User: What surface does this nanobody cover on its target, the DUF4333 domain-containing protein from Kibdelosporangium aridum?

Target: MRWVLPLLLLMAACSNSTDGVPTPAPETEEKVLDGRNVEDGVKRILNERYSDNAESVTCPDDQPVKVGHTFTCDVTVSGEQRKVTITVRSEENAEYEVSQPQ

Starting nanobody: QVQLQESGGGLVQPGGSLRLSCAASGSLSGLVEMGWYRQTPGNQRELVATIAVDGSTNYADSLKGRFTISRENAENTVYLQMNSLKPEDTAIYYCKYKLRVNSGASVSYWGQGTQVTVSS

Folding the sequences together gives this model.
Amino acid sequence: MRWVLPLLLLMAACSNSTDGVPTPAPETEEKVLDGRNVEDGVKRILNERYSDNAESVTCPDDQPVKVGHTFTCDVTVSGEQRKVTITVRSEENAEYEVSQPQ
Amino acid sequence: QVQLQESGGGLVQPGGSLRLSCAASGSLSGLVEMGWYRQTPGNQRELVATIAVDGSTNYADSLKGRFTISRENAENTVYLQMNSLKPEDTAIYYCKYKLRVNSGASVSYWGQGTQVTVSS
């Protein structure tokens, strides 16, 4: 059996007895939420869906677009500081849900 | 795709200076920010400096005027001028370009890193 050609193509299905899943290459590209965009979206959602007077929203930047990832934004609603939790729901469209202010 | 190439790292004595460069190739459509980060073994990458396409800059507080980020007018190269280098500045330095995409998200591209070593 002289089929070493797959090894030359870096397809790595070899001969080590644990052949299977190749080791992933290091990540040089990652999809992240634009924190400025999230702040604007959260402000819009709070004003339209919940109560009026979402005055400011501060969110962390560069949150990973991975389903189930959560993070917290600080909000000022009707003059009171509160927090909302953001949950990422779609990687393809970078969609997220916004909790009620706590 | 965007590909990044860092250069300018090396060995330098305490108090010395280095200038890092990061050249980008590929489409930069949607570019919003460029930056430099650094990493020591066993730690997460930490912010060094960013520059937005509008020219506004942000620096890690601990660097207090020793480092300056800038970009070339052709906007495909970002620089980090590092002055008054200290042994604690020893790290791998990575450049990052951030491009906005159509879903309220961005894609960050990272270089492979360049070693900076400040030996006493």

Reply: It covers an exposed, largely acidic strand and its neighboring loops. The binder's CDR3 and the adjoining framework run alongside, with the backbones of Gly104, Ser106, Ser108 and Trp110 hydrogen bonding to those of target Asp34, Val32, Glu30 and Thr28, respectively. The binder also forms salt bridges: Lys96 with target Asp62, Lys98 with Asp61 and Asp62, and Arg100 with Asp34. Numbering is sequential along each chain, without an antibody scheme.

Every structure and binding outcome here is a computed prediction, not a measurement.

User: What does Val107Trp do to the binder?

Reply: Predicted affinity is lower, so the starting design stays. Val107 rests against target Glu29 and Lys31, whereas the tryptophan variant has no reliably modelled binding position. The large ring may be hard to fit between those side chains.

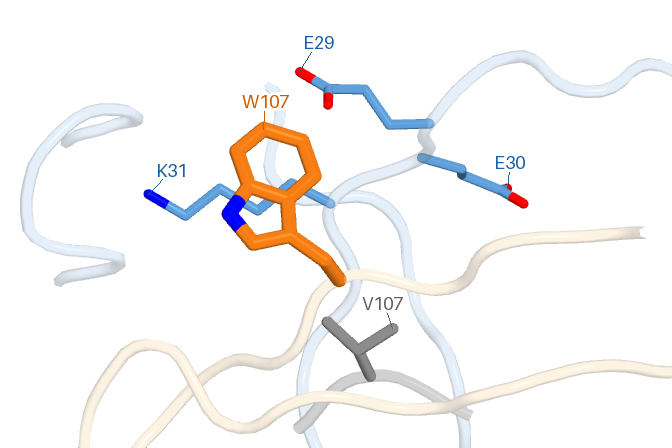
Val107Trp near target Glu29, Glu30 and Lys31, with the old side chain gray, the new one orange and target residues blue. Only one of the repeated predictions is pictured each time, with dashes for its possible hydrogen bonds; some don't hold up in repeat predictions, and the text doesn't count them.

User: And Lys96Phe?

Reply: This also lowers predicted affinity and is dropped. Phenylalanine cannot replace the lysine's salt bridge to target Asp62, a plausible cause, though the variant's placement is too uncertain to show new contacts.

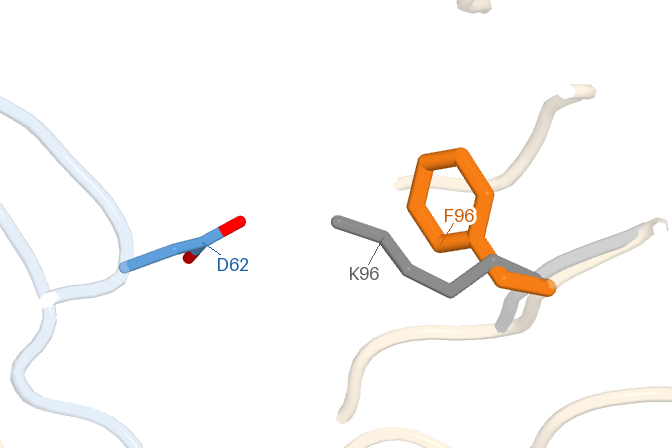
Lys96Phe near target Asp62, with the variant laid onto the earlier design's pose.

User: What about Ala105Val?

Reply: Predicted affinity is much higher, making this the best design so far. Alanine only grazes target Lys31 through Asp34 and Ala94, while valine settles against Lys31. Its branched side chain probably suits the lysine's hydrocarbon stem, and valine also favors an extended backbone. The gain comes even though binder Val107 loses its Lys31 contact and binder Glu33 approaches the similarly charged target Asp62.

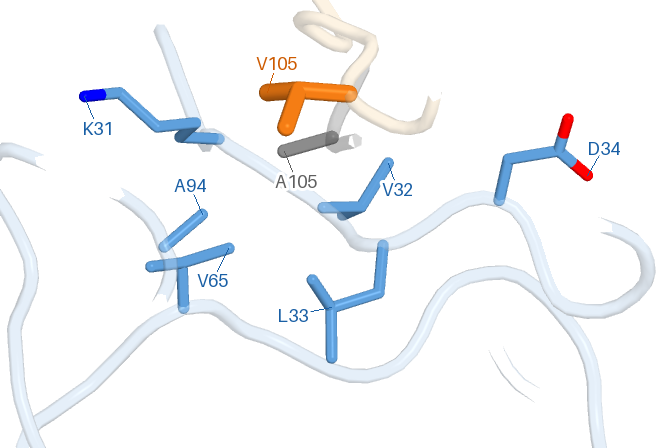
Ala105Val beside target Lys31, Val32, Leu33, Asp34, Val65 and Ala94.

User: With Val105 in place, how does Arg100Pro fare?

Reply: It gives lower predicted affinity and is set aside. Arg100 by now only brushes target Asp34, and proline makes no consistent contact. Losing a positive charge near an acidic surface could matter, as could proline's constraint on the loop.

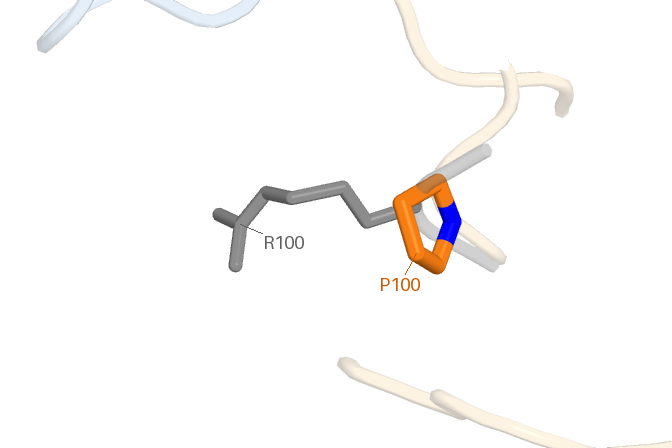
Arg100Pro, with the old binder laid onto the new pose and no target residue close enough to draw.

User: What happens with Ser103Leu and Tyr109Met together?

Reply: The pair lowers predicted affinity, so neither is kept. Leucine, like serine, hardly reaches target Asn37, and methionine lies against Glu29 as tyrosine does. The binder shifts, and its Glu33 leaves the vicinity of target Asp62. These contacts don't explain the loss, and neither change can be blamed alone.

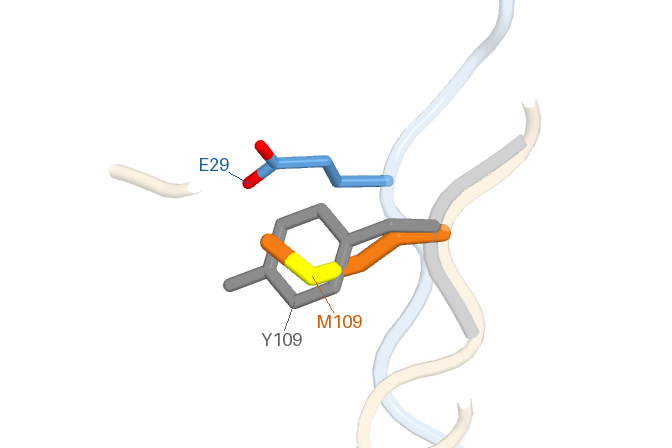
Tyr109Met beside target Glu29, with the old binder laid onto the new pose.

User: And Val107Leu?

Reply: Predicted affinity is about the same, and valine stays. Leucine keeps the contact with target Glu29 and also reaches Lys31. The site seems to accept a modestly larger aliphatic group, though not tryptophan.

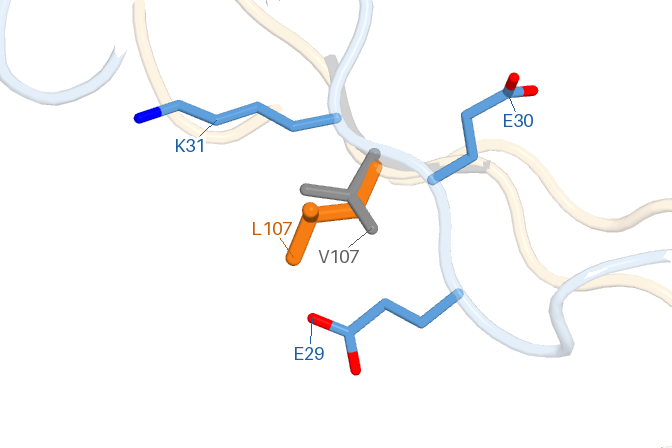
Val107Leu beside target Glu29, Glu30 and Lys31.

User: What does Lys98His do?

Reply: It makes predicted affinity much lower, so lysine stays. Lys98 lies against target Asp62 and forms salt bridges with it and Asp61. Histidine, shorter and mostly neutral, only skims Val32 and Asp62. The binder shifts, moving its Glu33 away from Asp62 and gaining a hydrogen bond from its Trp110 to target Glu30, but this apparently cannot replace the salt bridges.

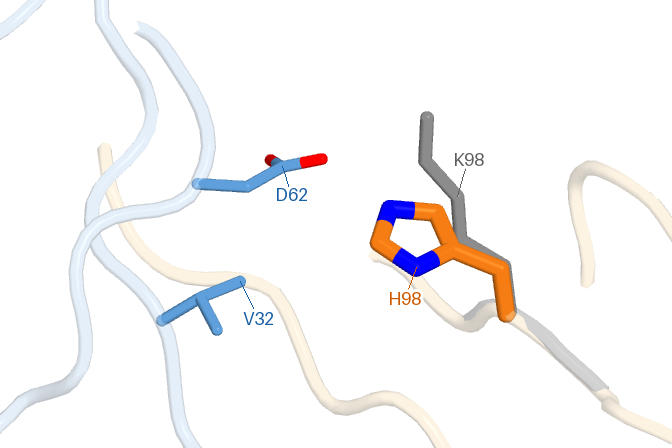
Lys98His near target Val32 and Asp62, with the old binder laid onto the new pose.

User: How about Lys98Ser?

Reply: Again predicted affinity is far lower, and the change is discarded. No dependable binding arrangement emerges. Serine is polar, but lacks the charge and length that lysine uses to engage the target's aspartates.

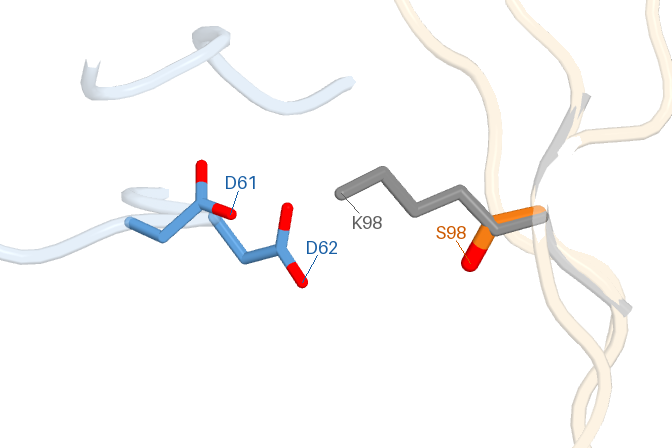
Lys98Ser near target Asp61 and Asp62, with the variant laid onto the earlier design's pose.

User: And Lys98Leu?

Reply: Much lower predicted affinity rules this out too, and the binder's placement is again uncertain. Leucine offers hydrocarbon bulk but no salt bridges. Together, the replacements suggest that this position needs a positive charge on a long side chain.

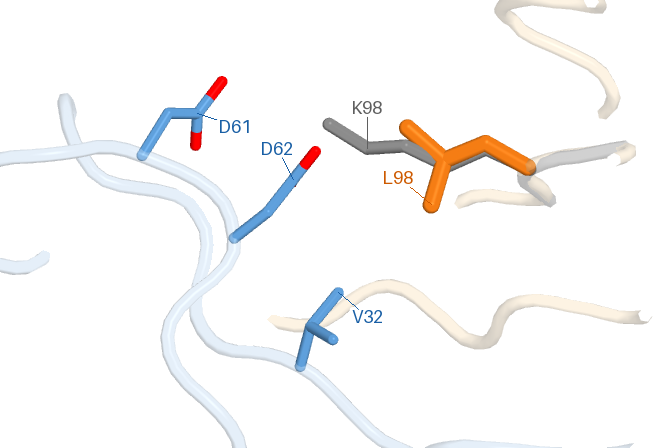
Lys98Leu near target Val32, Asp61 and Asp62, with the variant laid onto the earlier design's pose.

User: What comes of Val105Tyr?

Reply: Predicted affinity is lower, so the design with only Ala105Val remains the best so far. Tyrosine leans on target Lys31 just as valine does. New hydrogen bonds even appear, from the backbone of binder Ser103 to target Asn37 and from binder Trp110 to target Glu30. The contacts leave the decline unexplained.

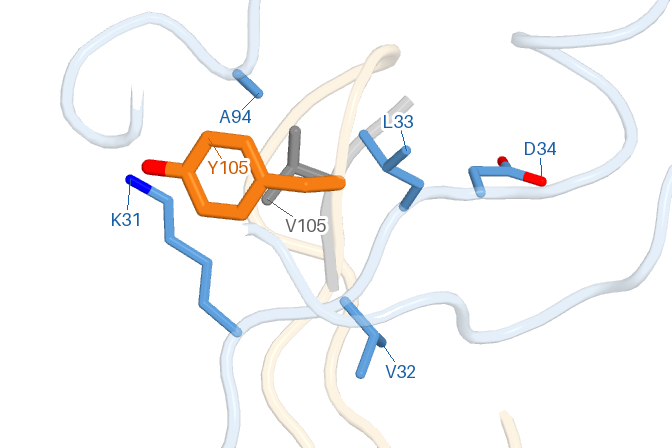
Val105Tyr beside target Lys31, Val32, Leu33, Asp34 and Ala94.

User: What about combining Ser103Arg and Ser106Phe?

Reply: Predicted affinity is higher, and both join Val105 in the best design so far. Arg103 has as little contact with target Asn37 as serine does. Phe106 keeps the backbone hydrogen bond to target Val32 and adds side-chain packing against Val32 and Asp34. A ring covering the nonpolar valine is a plausible benefit, but this variant cannot separate the two changes.

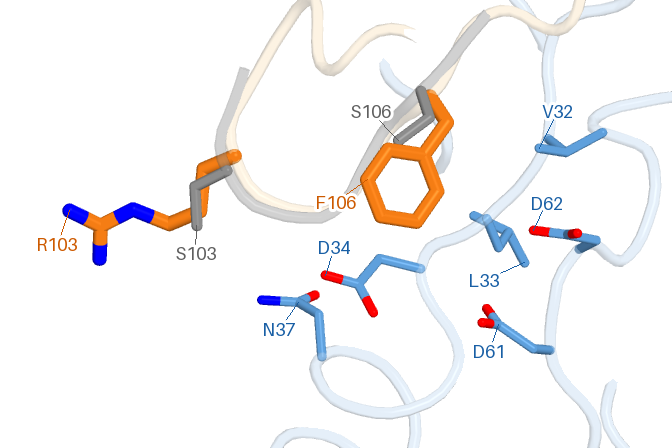
Ser106Phe and Ser103Arg near target Val32, Leu33, Asp34, Asn37, Asp61 and Asp62.

User: On that background, what does Val105Ala do?

Reply: The reversal gives much lower predicted affinity, so valine is retained. Alanine still touches target Lys31, and binder Arg103 gains a backbone hydrogen bond to target Asn37, but binder Lys98 loses its salt bridge to target Asp61. Valine now beats alanine in two backgrounds, perhaps because a lone methyl group supports this stretch too little.

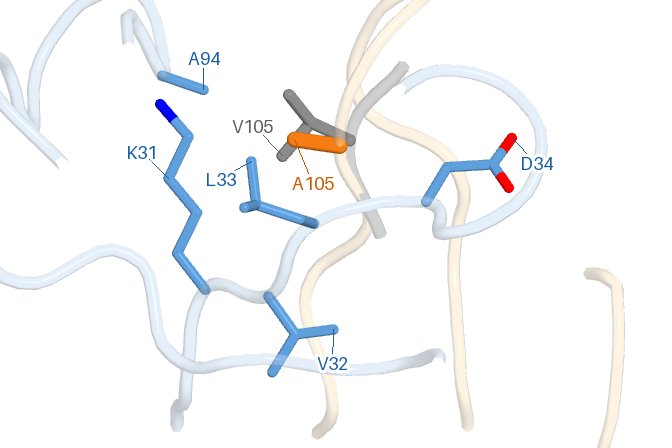
Val105Ala beside target Lys31, Val32, Leu33, Asp34 and Ala94.

User: And Ser108Ile?

Reply: It raises predicted affinity and is carried forward. Isoleucine preserves serine's backbone hydrogen bond to target Glu30 and adds contact with Val32. That packing may contribute, though it doesn't establish that the position needs a hydrophobic residue.

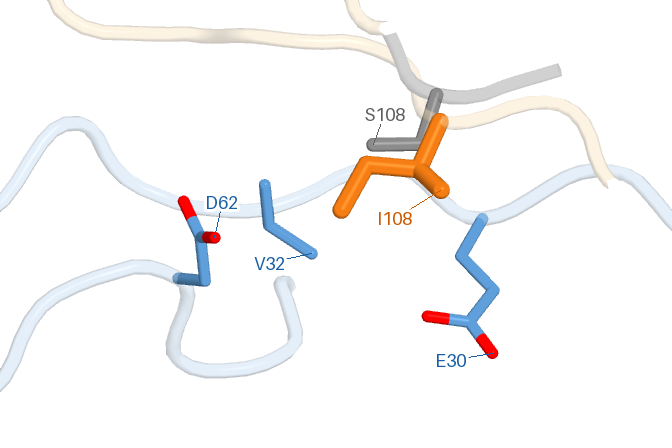
Ser108Ile near target Glu30, Val32 and Asp62.

User: What if Ile108Asp follows?

Reply: There is little change in predicted affinity, and isoleucine stays. The backbone bond to target Glu30 survives, but the Val32 packing goes, and the aspartate sits near the negative Glu30 and Asp62. The contacts don't explain why this is tolerated, and they caution against crediting isoleucine's gain to hydrophobic packing alone.

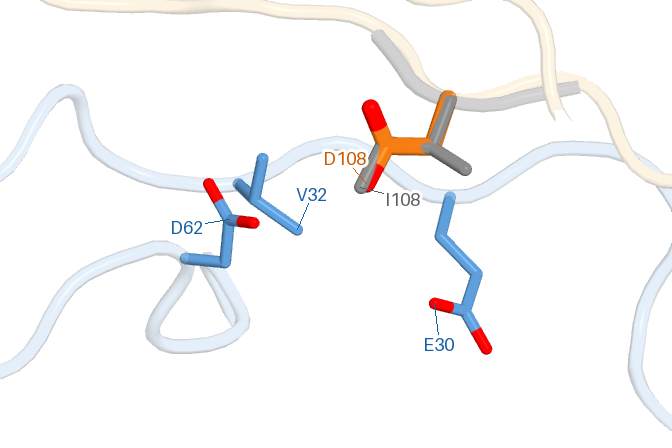
Ile108Asp near target Glu30, Val32 and Asp62.

User: How does Gly104Ala fare?

Reply: Higher predicted affinity makes this the best design so far. Alanine keeps glycine's backbone hydrogen bond to target Asp34, and the backbone of binder Arg103 now bonds to target Asn37. Alanine is less flexible, so it may help hold the loop in its bound shape. The Asn37 bond is not a sufficient explanation, since it also appears in variants with lower predicted affinity.

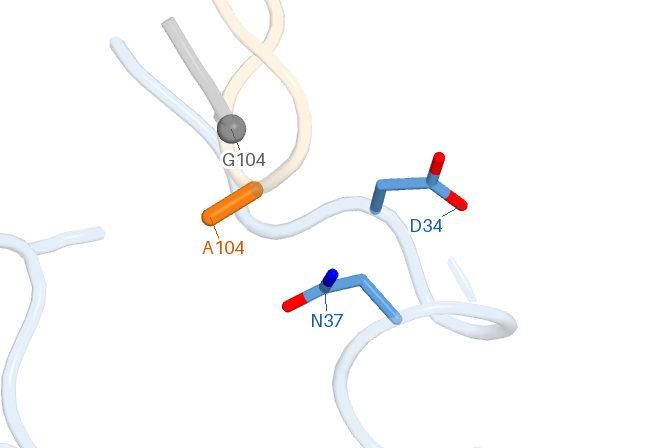
Gly104Ala near target Asp34 and Asn37.

User: And Arg103Ser?

Reply: Predicted affinity is essentially unchanged, so arginine remains. Serine makes the same backbone hydrogen bond to target Asn37. The arginine side chain seems dispensable here, which points to Phe106 as the likelier source of their earlier joint gain.

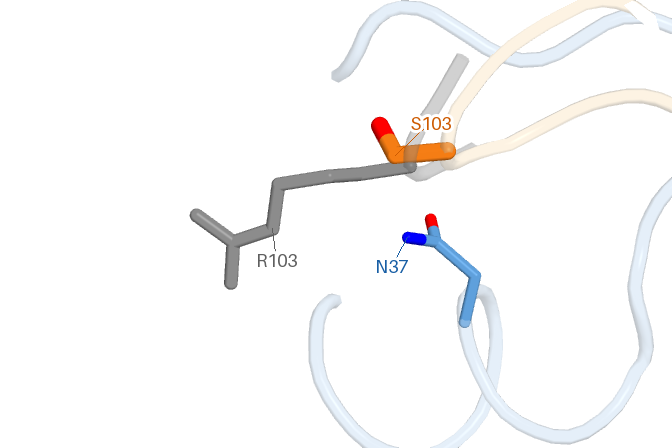
Arg103Ser beside target Asn37.

User: What does Val105Trp do?

Reply: It leaves predicted affinity about level, and valine stays. Tryptophan keeps the contact with target Lys31 and extends to Asn93 and Ala94, while binder Arg103 loses its bond to target Asn37. These effects may offset each other. Since tryptophan is tolerated and tyrosine fares worse, size alone does not describe this position's preference.

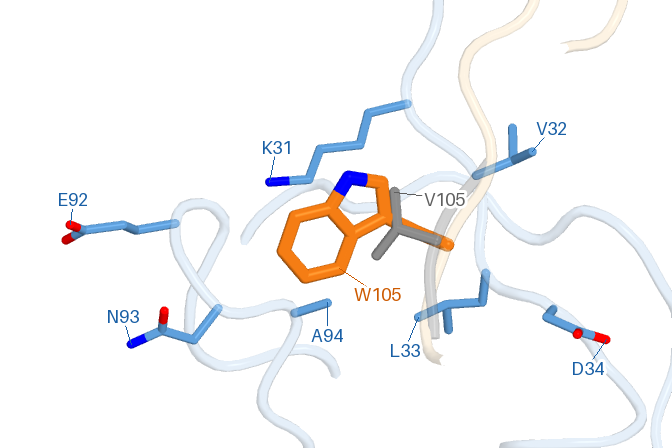
Val105Trp beside target Lys31, Val32, Leu33, Asp34, Glu92, Asn93 and Ala94.

User: Which design is best overall?

Reply: The one carrying Ser103Arg, Gly104Ala, Ala105Val, Ser106Phe and Ser108Ile. Its predicted affinity is much higher than the starting design's, and its interface is modelled with confidence.

Final nanobody: QVQLQESGGGLVQPGGSLRLSCAASGSLSGLVEMGWYRQTPGNQRELVATIAVDGSTNYADSLKGRFTISRENAENTVYLQMNSLKPEDTAIYYCKYKLRVNRAVFVIYWGQGTQVTVSS

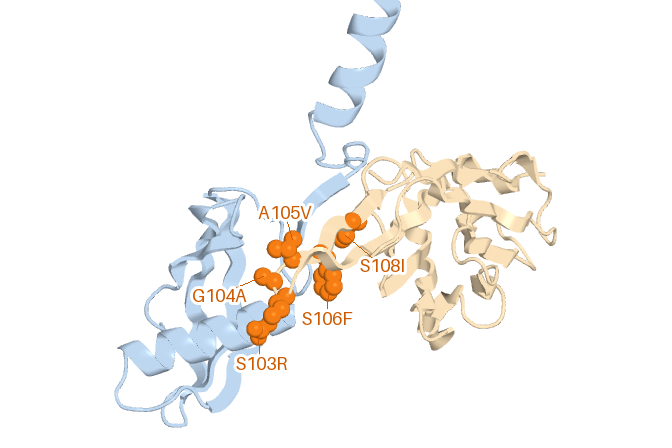
The whole final complex, with the target pale blue, the binder pale orange and side chains that differ from the start shown as orange spheres.

User: So what does this target want from a binder?

Reply: The predictions favor a binder that pairs with its exposed strand, through backbone hydrogen bonds from binder positions 104, 106, 108 and 110 to target Asp34, Val32, Glu30 and Thr28. Around these, binder Val107 and Tyr109 rest on target Glu29, the side of the interface where framework Trp110 also bonds to Glu30 and framework Arg45 and Tyr94 cover Pro26.

They also favor positive charge facing the target's aspartates, above all binder Lys98 at Asp62, with Arg100 at Asp34. Binder Lys96 is worth keeping, although its salt bridge is not among the final contacts.

Along the binder's strand, the preferred side chains are alanine at 104, valine or tryptophan at 105 against target Lys31, probably phenylalanine at 106 over target Val32, and valine or leucine at 107. Position 108 does as well with aspartate as with isoleucine, and 103 accepts serine or arginine.

The predictions argue against removing the charge at 98, and against phenylalanine at 96, proline at 100, alanine or tyrosine at 105, tryptophan at 107, and the pairing of Leu103 with Met109.